Designing a nanobody against a Cytophagales DUF1232 protein

An aspartate on a loop, just ahead of a helix, marks this site on a DUF1232 domain-containing protein from Cytophagales. The starting nanobody hydrogen-bonds to it through CDR2, its second binding loop.

Target: MRNRTDDFLTKVLQFINKEEAEDIAQKPGEIDQLVDKSKRKMTSVKGKQKVNFKDFFFHLTTFQRLLRAYARKEYPSLPWKSLLSIIGAILYFINPLDLIPDFIPAIGLIDDITLLAWVYKSIAGDVARFEVWEQNRRIAHN

Starting nanobody: EVQLVESGGGVVQPGGSLRLSCVASRIDYDINLMAWYRQTPGNQRDWLATISYLGGTEYADSVKGRFTVSRDNAKNTVYLQMNSLRPEDTALYYCRDLIYEYWGQGTLVTVSS

Folding the sequences together gives this model.
Amino acid sequence: MRNRTDDFLTKVLQFINKEEAEDIAQKPGEIDQLVDKSKRKMTSVKGKQKVNFKDFFFHLTTFQRLLRAYARKEYPSLPWKSLLSIIGAILYFINPLDLIPDFIPAIGLIDDITLLAWVYKSIAGDVARFEVWEQNRRIAHN
Amino acid sequence: EVQLVESGGGVVQPGGSLRLSCVASRIDYDINLMAWYRQTPGNQRDWLATISYLGGTEYADSVKGRFTVSRDNAKNTVYLQMNSLRPEDTALYYCRDLIYEYWGQGTLVTVSS
Repeated sequence: MRNRTDDFLTKVLQFINKEEAEDIAQKPGEIDQLVDKSKRKMTSVKGKQKVNFKDFFFHLTTFQRLLRAYARKEYPSLPWKSLLSIIGAILYFINPLDLIPDFIPAIGLIDDITLLAWVYKSIAGDVARFEVWEQNRRIAHN
Repeated sequence: EVQLVESGGGVVQPGGSLRLSCVASRIDYDINLMAWYRQTPGNQRDWLATISYLGGTEYADSVKGRFTVSRDNAKNTVYLQMNSLRPEDTALYYCRDLIYEYWGQGTLVTVSS
């Protein structure tokens, strides 16, 4: 098993979270802007990519809905560490070259699709709780 | 349960080449951070190579320059091109998705004259 990948991804996420994600997480308007930026880039990537991106887009759109619900105080129960991880993964998706410091080796191994999947897996319990809440909300409004 | 299927193993002479494939058994699952390992009897599985979704790679020193990992995301498949094969490359070869921790069942490569 290649265990250095988890350590490396954790270091990347910690760097992103420490530098910018905390500032964004404290400001609902910044969270909304981040979601808007990620939607615009997602549309650009869809136009250039072939099939079999469905897990990536499913994870990304789930994070976008979760962040929006959090920013609007409709789903405030998301743990702070999970919020930062989601913001960090989306920041890296939007602008990966500007956020990875030069001192992190094997930078070519890390891409935004890999990091997003890793974050989704690492917080799968929190995502599942959000999805139950979201489905129950839709049933209640119908 | 096993979500990945390796193929392409076989018997080859020293100096020869083989190309292994690993495909997800379900269309609803996209392979992501993929790695190749090998195992000889009585030993632990040895890491060989890793490839990220967009094609970033890393190799173990023991195979660098001889093995190449690649992928075709449209086919949900990862490959291991093995060149300049040696008898010590004889092993059961496995692929693994490092994000979801799935293993394949393995494909046997035998290098002998």

All structures and shifts in binding here are computed, not measured. Numbering runs sequentially along each chain, and residues are the binder's unless assigned to the target. Each mutant builds on the reference, the best design so far.

1. Problem: What is expected from arginine in place of Tyr53, serine in place of Leu54 and lysine in place of Glu58? Tyr53 and Leu54 both contact target Asp111 and Ile113, while Glu58 pairs with target Arg4. Solution: Binding is likely much impaired. No reliable pose emerges, but lost packing and a reversed charge are plausible causes.

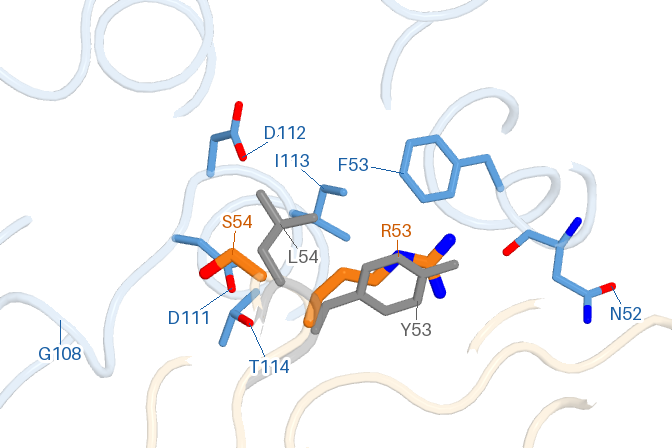
Arg53 and Ser54 (orange) overlay the old side chains (gray) in the reference pose, near target Phe53, Asp111 and Ile113 (blue). Throughout, dashed lines are the polar contacts of just the one model drawn; the text follows the consensus of the predictions, so the two can differ.

2. Problem: Would proline in place of Asp28, arginine in place of Gly56 and leucine in place of Thr57 tighten or loosen the grip? All three originals only graze the target. Solution: Loosen it, by prediction. Such faint contacts do not explain why.

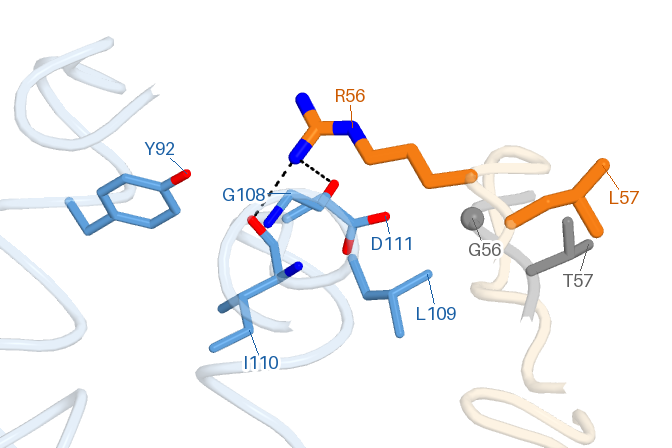
Arg56 and Leu57 appear with target Gly108, Leu109 and Asp111.

3. Problem: Does the binder stick better with tryptophan in place of Leu98 and phenylalanine in place of Tyr100? In CDR3, Leu98 brushes target Thr5 and Tyr100 rests against target Lys121. Solution: No, predicted binding is worse. The pose is uncertain; added bulk or the missing hydroxyl could be responsible.

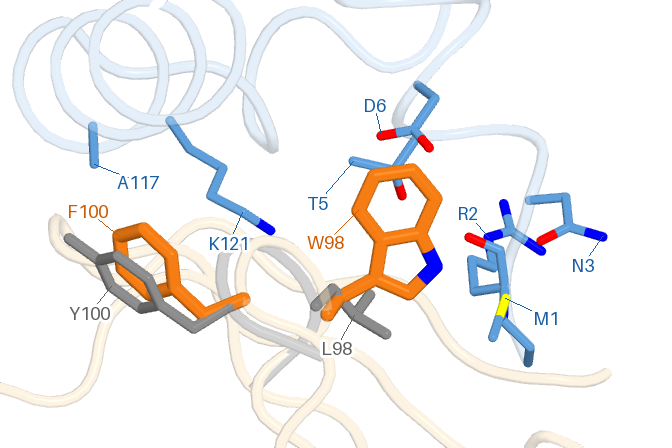
Trp98 and Phe100 are laid onto the reference pose, with target Thr5 and Lys121.

4. Problem: Is binding better with serine in place of Leu33 and histidine in place of Ser52? Leu33 lies against target Thr5 and Thr114; Ser52 hydrogen-bonds to the target's Asp111 and Leu109 backbone. Solution: No, it is modelled as far worse, with no dependable pose. Histidine may not fit against the loop, and serine offers less packing surface than leucine.

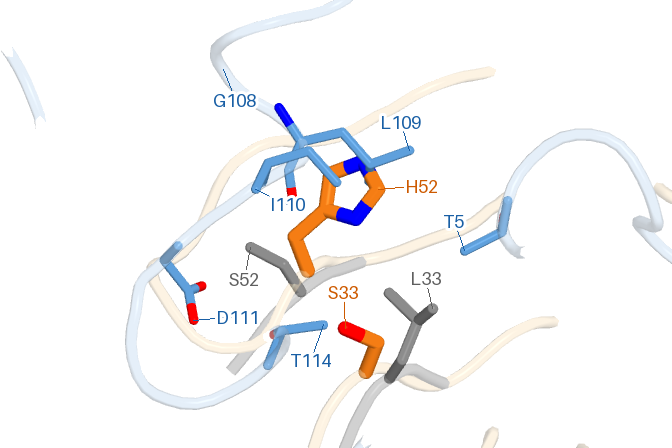
Ser33 and His52 are overlaid on the reference pose, with target Leu109, Asp111 and Thr114.

5. Problem: Does binding get worse or better with tyrosine in place of Gly55 and glycine in place of Tyr100? Gly55 skims target Asp111, and Tyr100 meets target Lys121. Solution: Much worse, most likely. Placement is unresolved, but a ring may crowd CDR2 while CDR3 loses support.

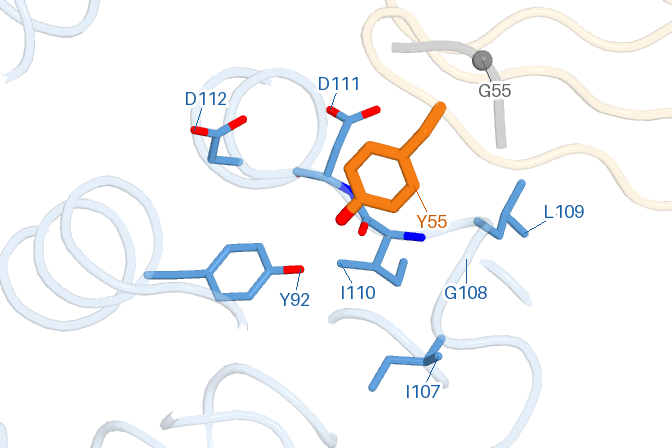
Tyr55 is set onto the reference pose, with target Asp111 and Asp112.

6. Problem: Should tyrosine in place of Asp28 and asparagine in place of Tyr53 help engagement? Asp28 grazes target Lys54 and Asp55; Tyr53 nestles against target Phe53 and Ile113. Solution: No, they are expected to hinder it. No clear pose results, though small, polar asparagine probably suits that greasy patch poorly.

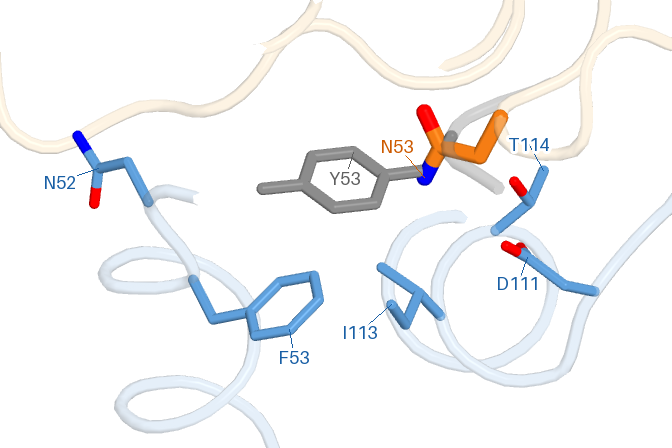
Asn53 appears with target Phe53 and Ile113.

7. Problem: What is expected from phenylalanine in place of Asn32 and lysine in place of Leu54? Asn32, in CDR1, hydrogen-bonds to target Thr114; Leu54 leans on target Asp111 and Ile113. Solution: Binding is likely improved, and this mutant becomes the reference. Phe32 contacts target Asp55, Phe56, Ile113 and Ala117. Lys54 keeps leucine's contacts and adds a salt bridge to target Asp112. Nonpolar burial, charge pairing or both may outweigh Tyr53's lost hydrogen bond to target Asn52.

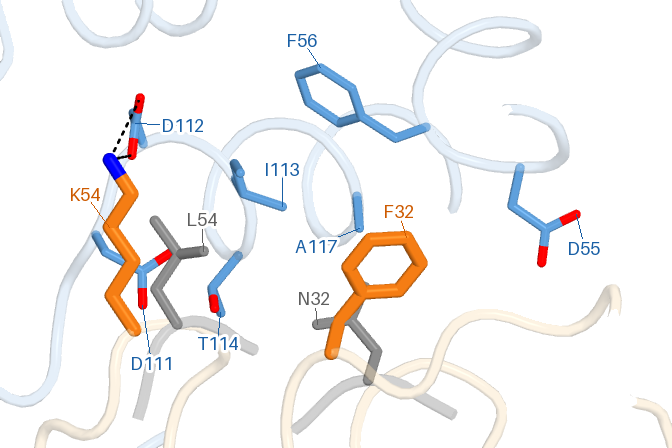
Phe32 and Lys54 appear with target Phe56, Asp112, Ile113 and Ala117.

8. Problem: Would phenylalanine in place of Tyr53 and histidine in place of Lys54 tighten or loosen the grip? Both originals touch target Ile113, and Lys54 pairs with target Asp112. Solution: Loosen it, the prediction says. The binder's Phe53 sits against target Phe53 and Ile113, while His54 leaves that isoleucine and trades the salt bridge for a hydrogen bond. Weaker charge pairing is a plausible cause.

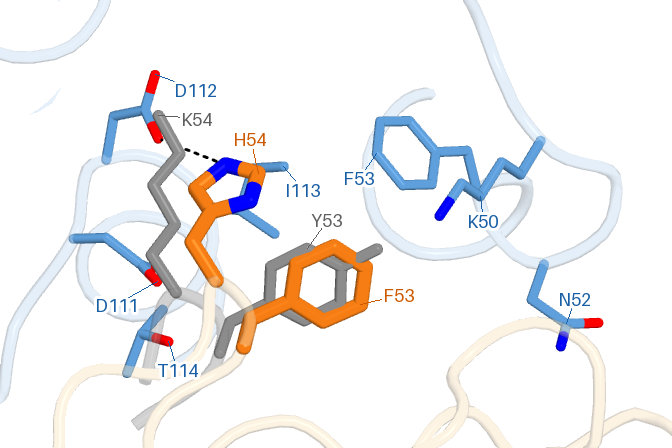
Binder Phe53 and His54 appear with target Phe53, Asp112 and Ile113.

9. Problem: Does the binder stick better with tryptophan in place of Leu33 and phenylalanine in place of Ile51? Leu33 contacts target Thr114; Ile51 scarcely reaches target Leu109. Solution: No, computed binding worsens. Trp33 additionally reaches target Ile107, Ile110 and Trp118, but Phe51 finds no lasting partner and the binder shifts. Contacts lost by Asp30 and Phe32 may cost more than tryptophan gains.

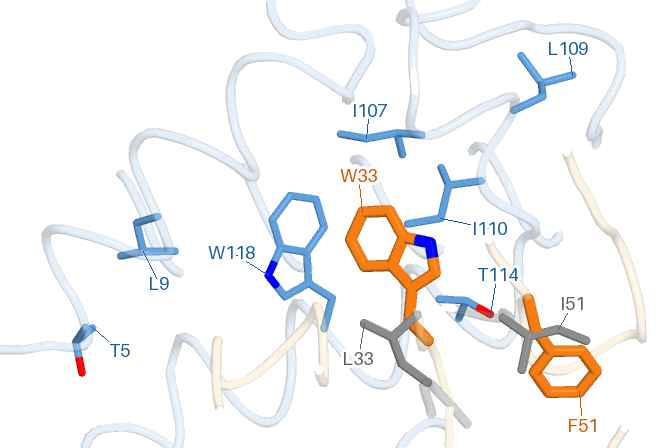
Trp33 and Phe51 appear with target Ile107, Ile110, Thr114 and Trp118.

10. Problem: Is binding better with serine in place of Ala35, lysine in place of Tyr53 and phenylalanine in place of Leu98? Ala35 has no regular target partner, Tyr53 rests on target Ile113, and Leu98 brushes target Thr5 and Asp6. Solution: No, it is predicted to be far worse. Without a trustworthy pose, a charge beside the hydrophobic patch is only a suspect.

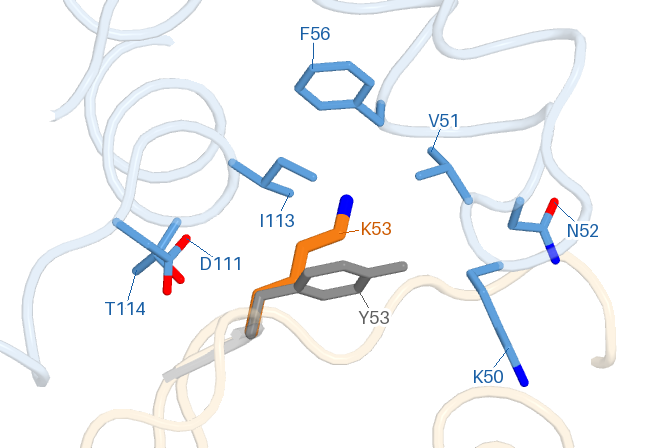
Lys53 is laid onto the reference pose, with target Phe56 and Ile113.

11. Problem: Does binding get worse or better with phenylalanine in place of both Ile31 and Tyr53, and aspartate in place of Glu58? Ile31 makes no persistent contact, Tyr53 meets target Ile113, and Glu58 pairs with target Arg4. Solution: Much better, most likely, and all three changes enter the reference. Phe31 stays off the target, binder Phe53 lies against target Phe53 and Ile113, and Asp58 keeps the salt bridge. Arg26 and Asp28 now pair with target Asp55 and Lys54, respectively, although Arg26 also nears that lysine's like charge and packing against target Lys121 is lost. CDR1 may settle more favorably, but no single change can be credited.

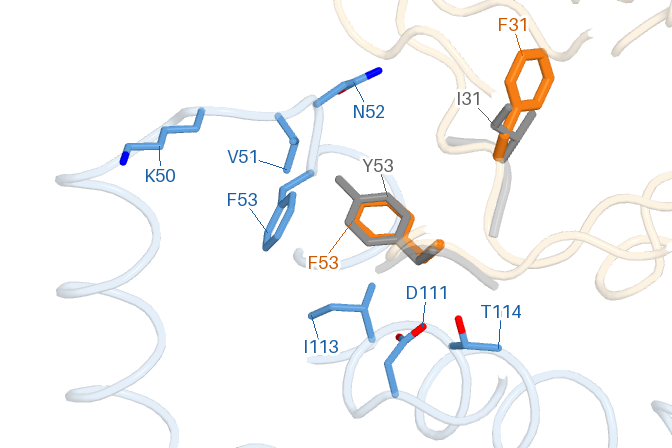
Binder Phe31 and Phe53 appear with target Asn52, Phe53 and Ile113.

12. Problem: Should serine in place of Thr50, glutamate in place of Tyr59 and valine in place of Tyr100 help engagement? Thr50 touches target Thr5, Tyr59's backbone bonds to target Arg4, and Tyr100 contacts target His59 and Tyr120. Solution: No, they are expected to hinder it. The binder moves and Ser50 hydrogen-bonds to the backbone of target Ala106. Glu59 and Val100 lose steady contact, which may explain the decline.

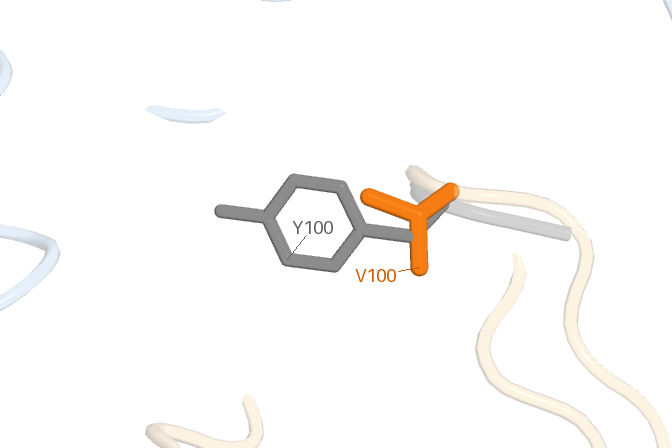
Val100 is shown with the old binder laid onto the new pose and no target residue close enough to draw.

13. Problem: What is expected from aspartate in place of Leu33, lysine in place of Ser52 and leucine in place of Phe53? All three originals contact target Thr114, and Ser52 also bonds to target Leu109 and Asp111. Solution: Binding is likely much impaired. No convincing pose forms, perhaps because charges are costly to bury in this snug region.

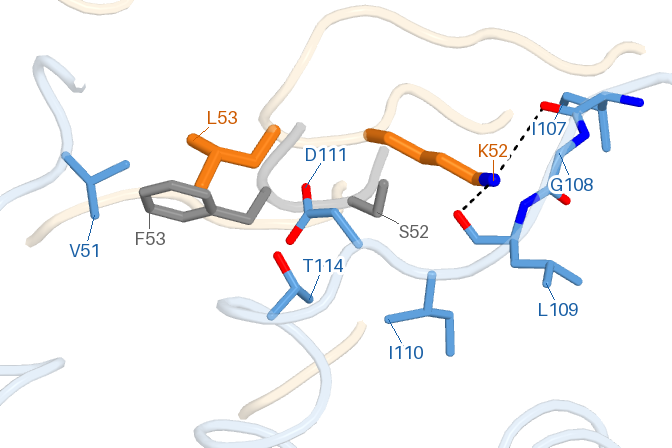
Lys52 and Leu53 appear with target Leu109, Asp111 and Thr114.

14. Problem: Would glutamine in place of Asp28, threonine in place of Ser52 and proline in place of Leu98 tighten or loosen the grip? Asp28 pairs with target Lys54, Ser52 holds the target's loop, and Leu98's backbone bonds to target Lys121. Solution: Loosen it greatly, by prediction. Thr52 preserves serine's hydrogen bonds, but Gln28 gives up the salt bridge and Pro98 disengages. Those losses plausibly contribute.

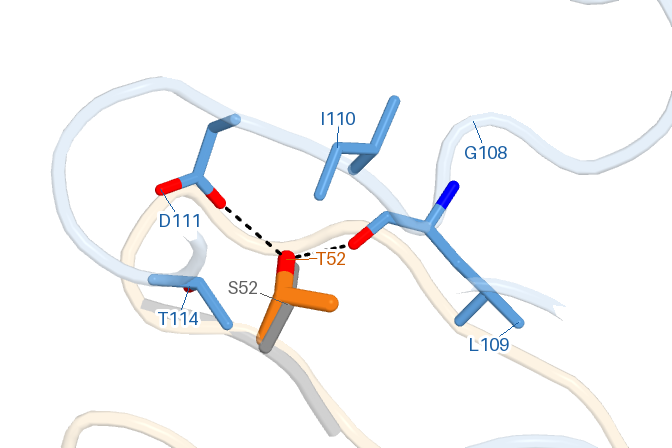
Thr52 appears with target Leu109, Asp111 and Thr114.

15. Problem: Does the binder stick better with proline in place of Phe32 and tyrosine in place of Phe53? Phe32 spans target Asp55, Phe56, His59, Ile113 and Ala117; the binder's Phe53 meets target Phe53 and Ile113. Solution: Yes, predicted binding improves, and both changes are kept. Pro32 sits against target Thr114 and Ala117, while Tyr53 retains the packing and regains a backbone hydrogen bond to target Asp111. The binder shifts, losing the Arg26 and Asp28 salt bridges but bringing framework Trp47 onto target Met1 and Arg2. Proline may stiffen CDR1 usefully, though its effect is not isolated.

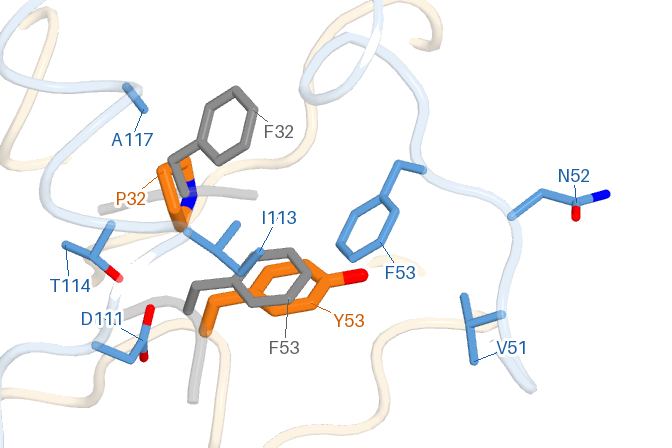
Pro32 and Tyr53 appear with target Phe53, Asp111, Thr114 and Ala117.

Mutant 15 is the best design overall, predicted to bind far better than the start. It carries Phe31, Pro32, Lys54 and Asp58, with Tyr53 restored.

Final nanobody: EVQLVESGGGVVQPGGSLRLSCVASRIDYDFPLMAWYRQTPGNQRDWLATISYKGGTDYADSVKGRFTVSRDNAKNTVYLQMNSLRPEDTALYYCRDLIYEYWGQGTLVTVSS

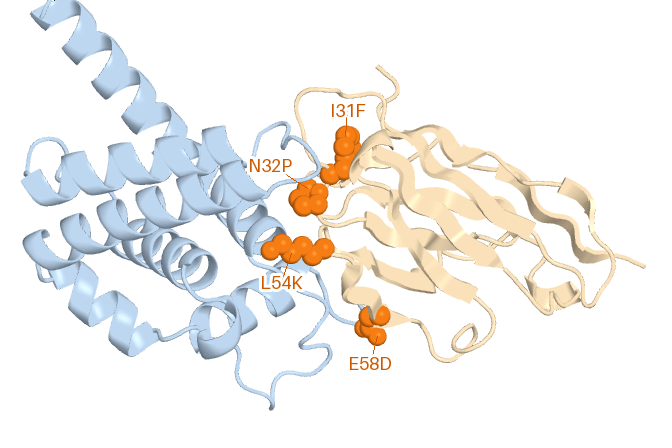
The final complex shows the target in pale blue, the binder in pale orange and side chains that differ from the start as orange spheres.

The predictions favor a binder whose CDR2 holds the target's loop at Asp111: a small hydrogen-bonding serine at 52, an aromatic ring at 53 against target Phe53 and Ile113, and lysine at 54 opposite target Asp112. In CDR1 they favor a nonpolar residue at 32 and leucine at 33 against the target's helix, with Asp30 bonding to the backbone around target Asp55. An acidic residue at 58 persists in every reference, and Ile99 and Tyr100 finish against target Lys121. Because the changes came in groups, the cautions are tentative: avoid bulk at 52, nonaromatic residues at 53, polar or oversized residues at 33, and replacing Leu98 or Tyr100.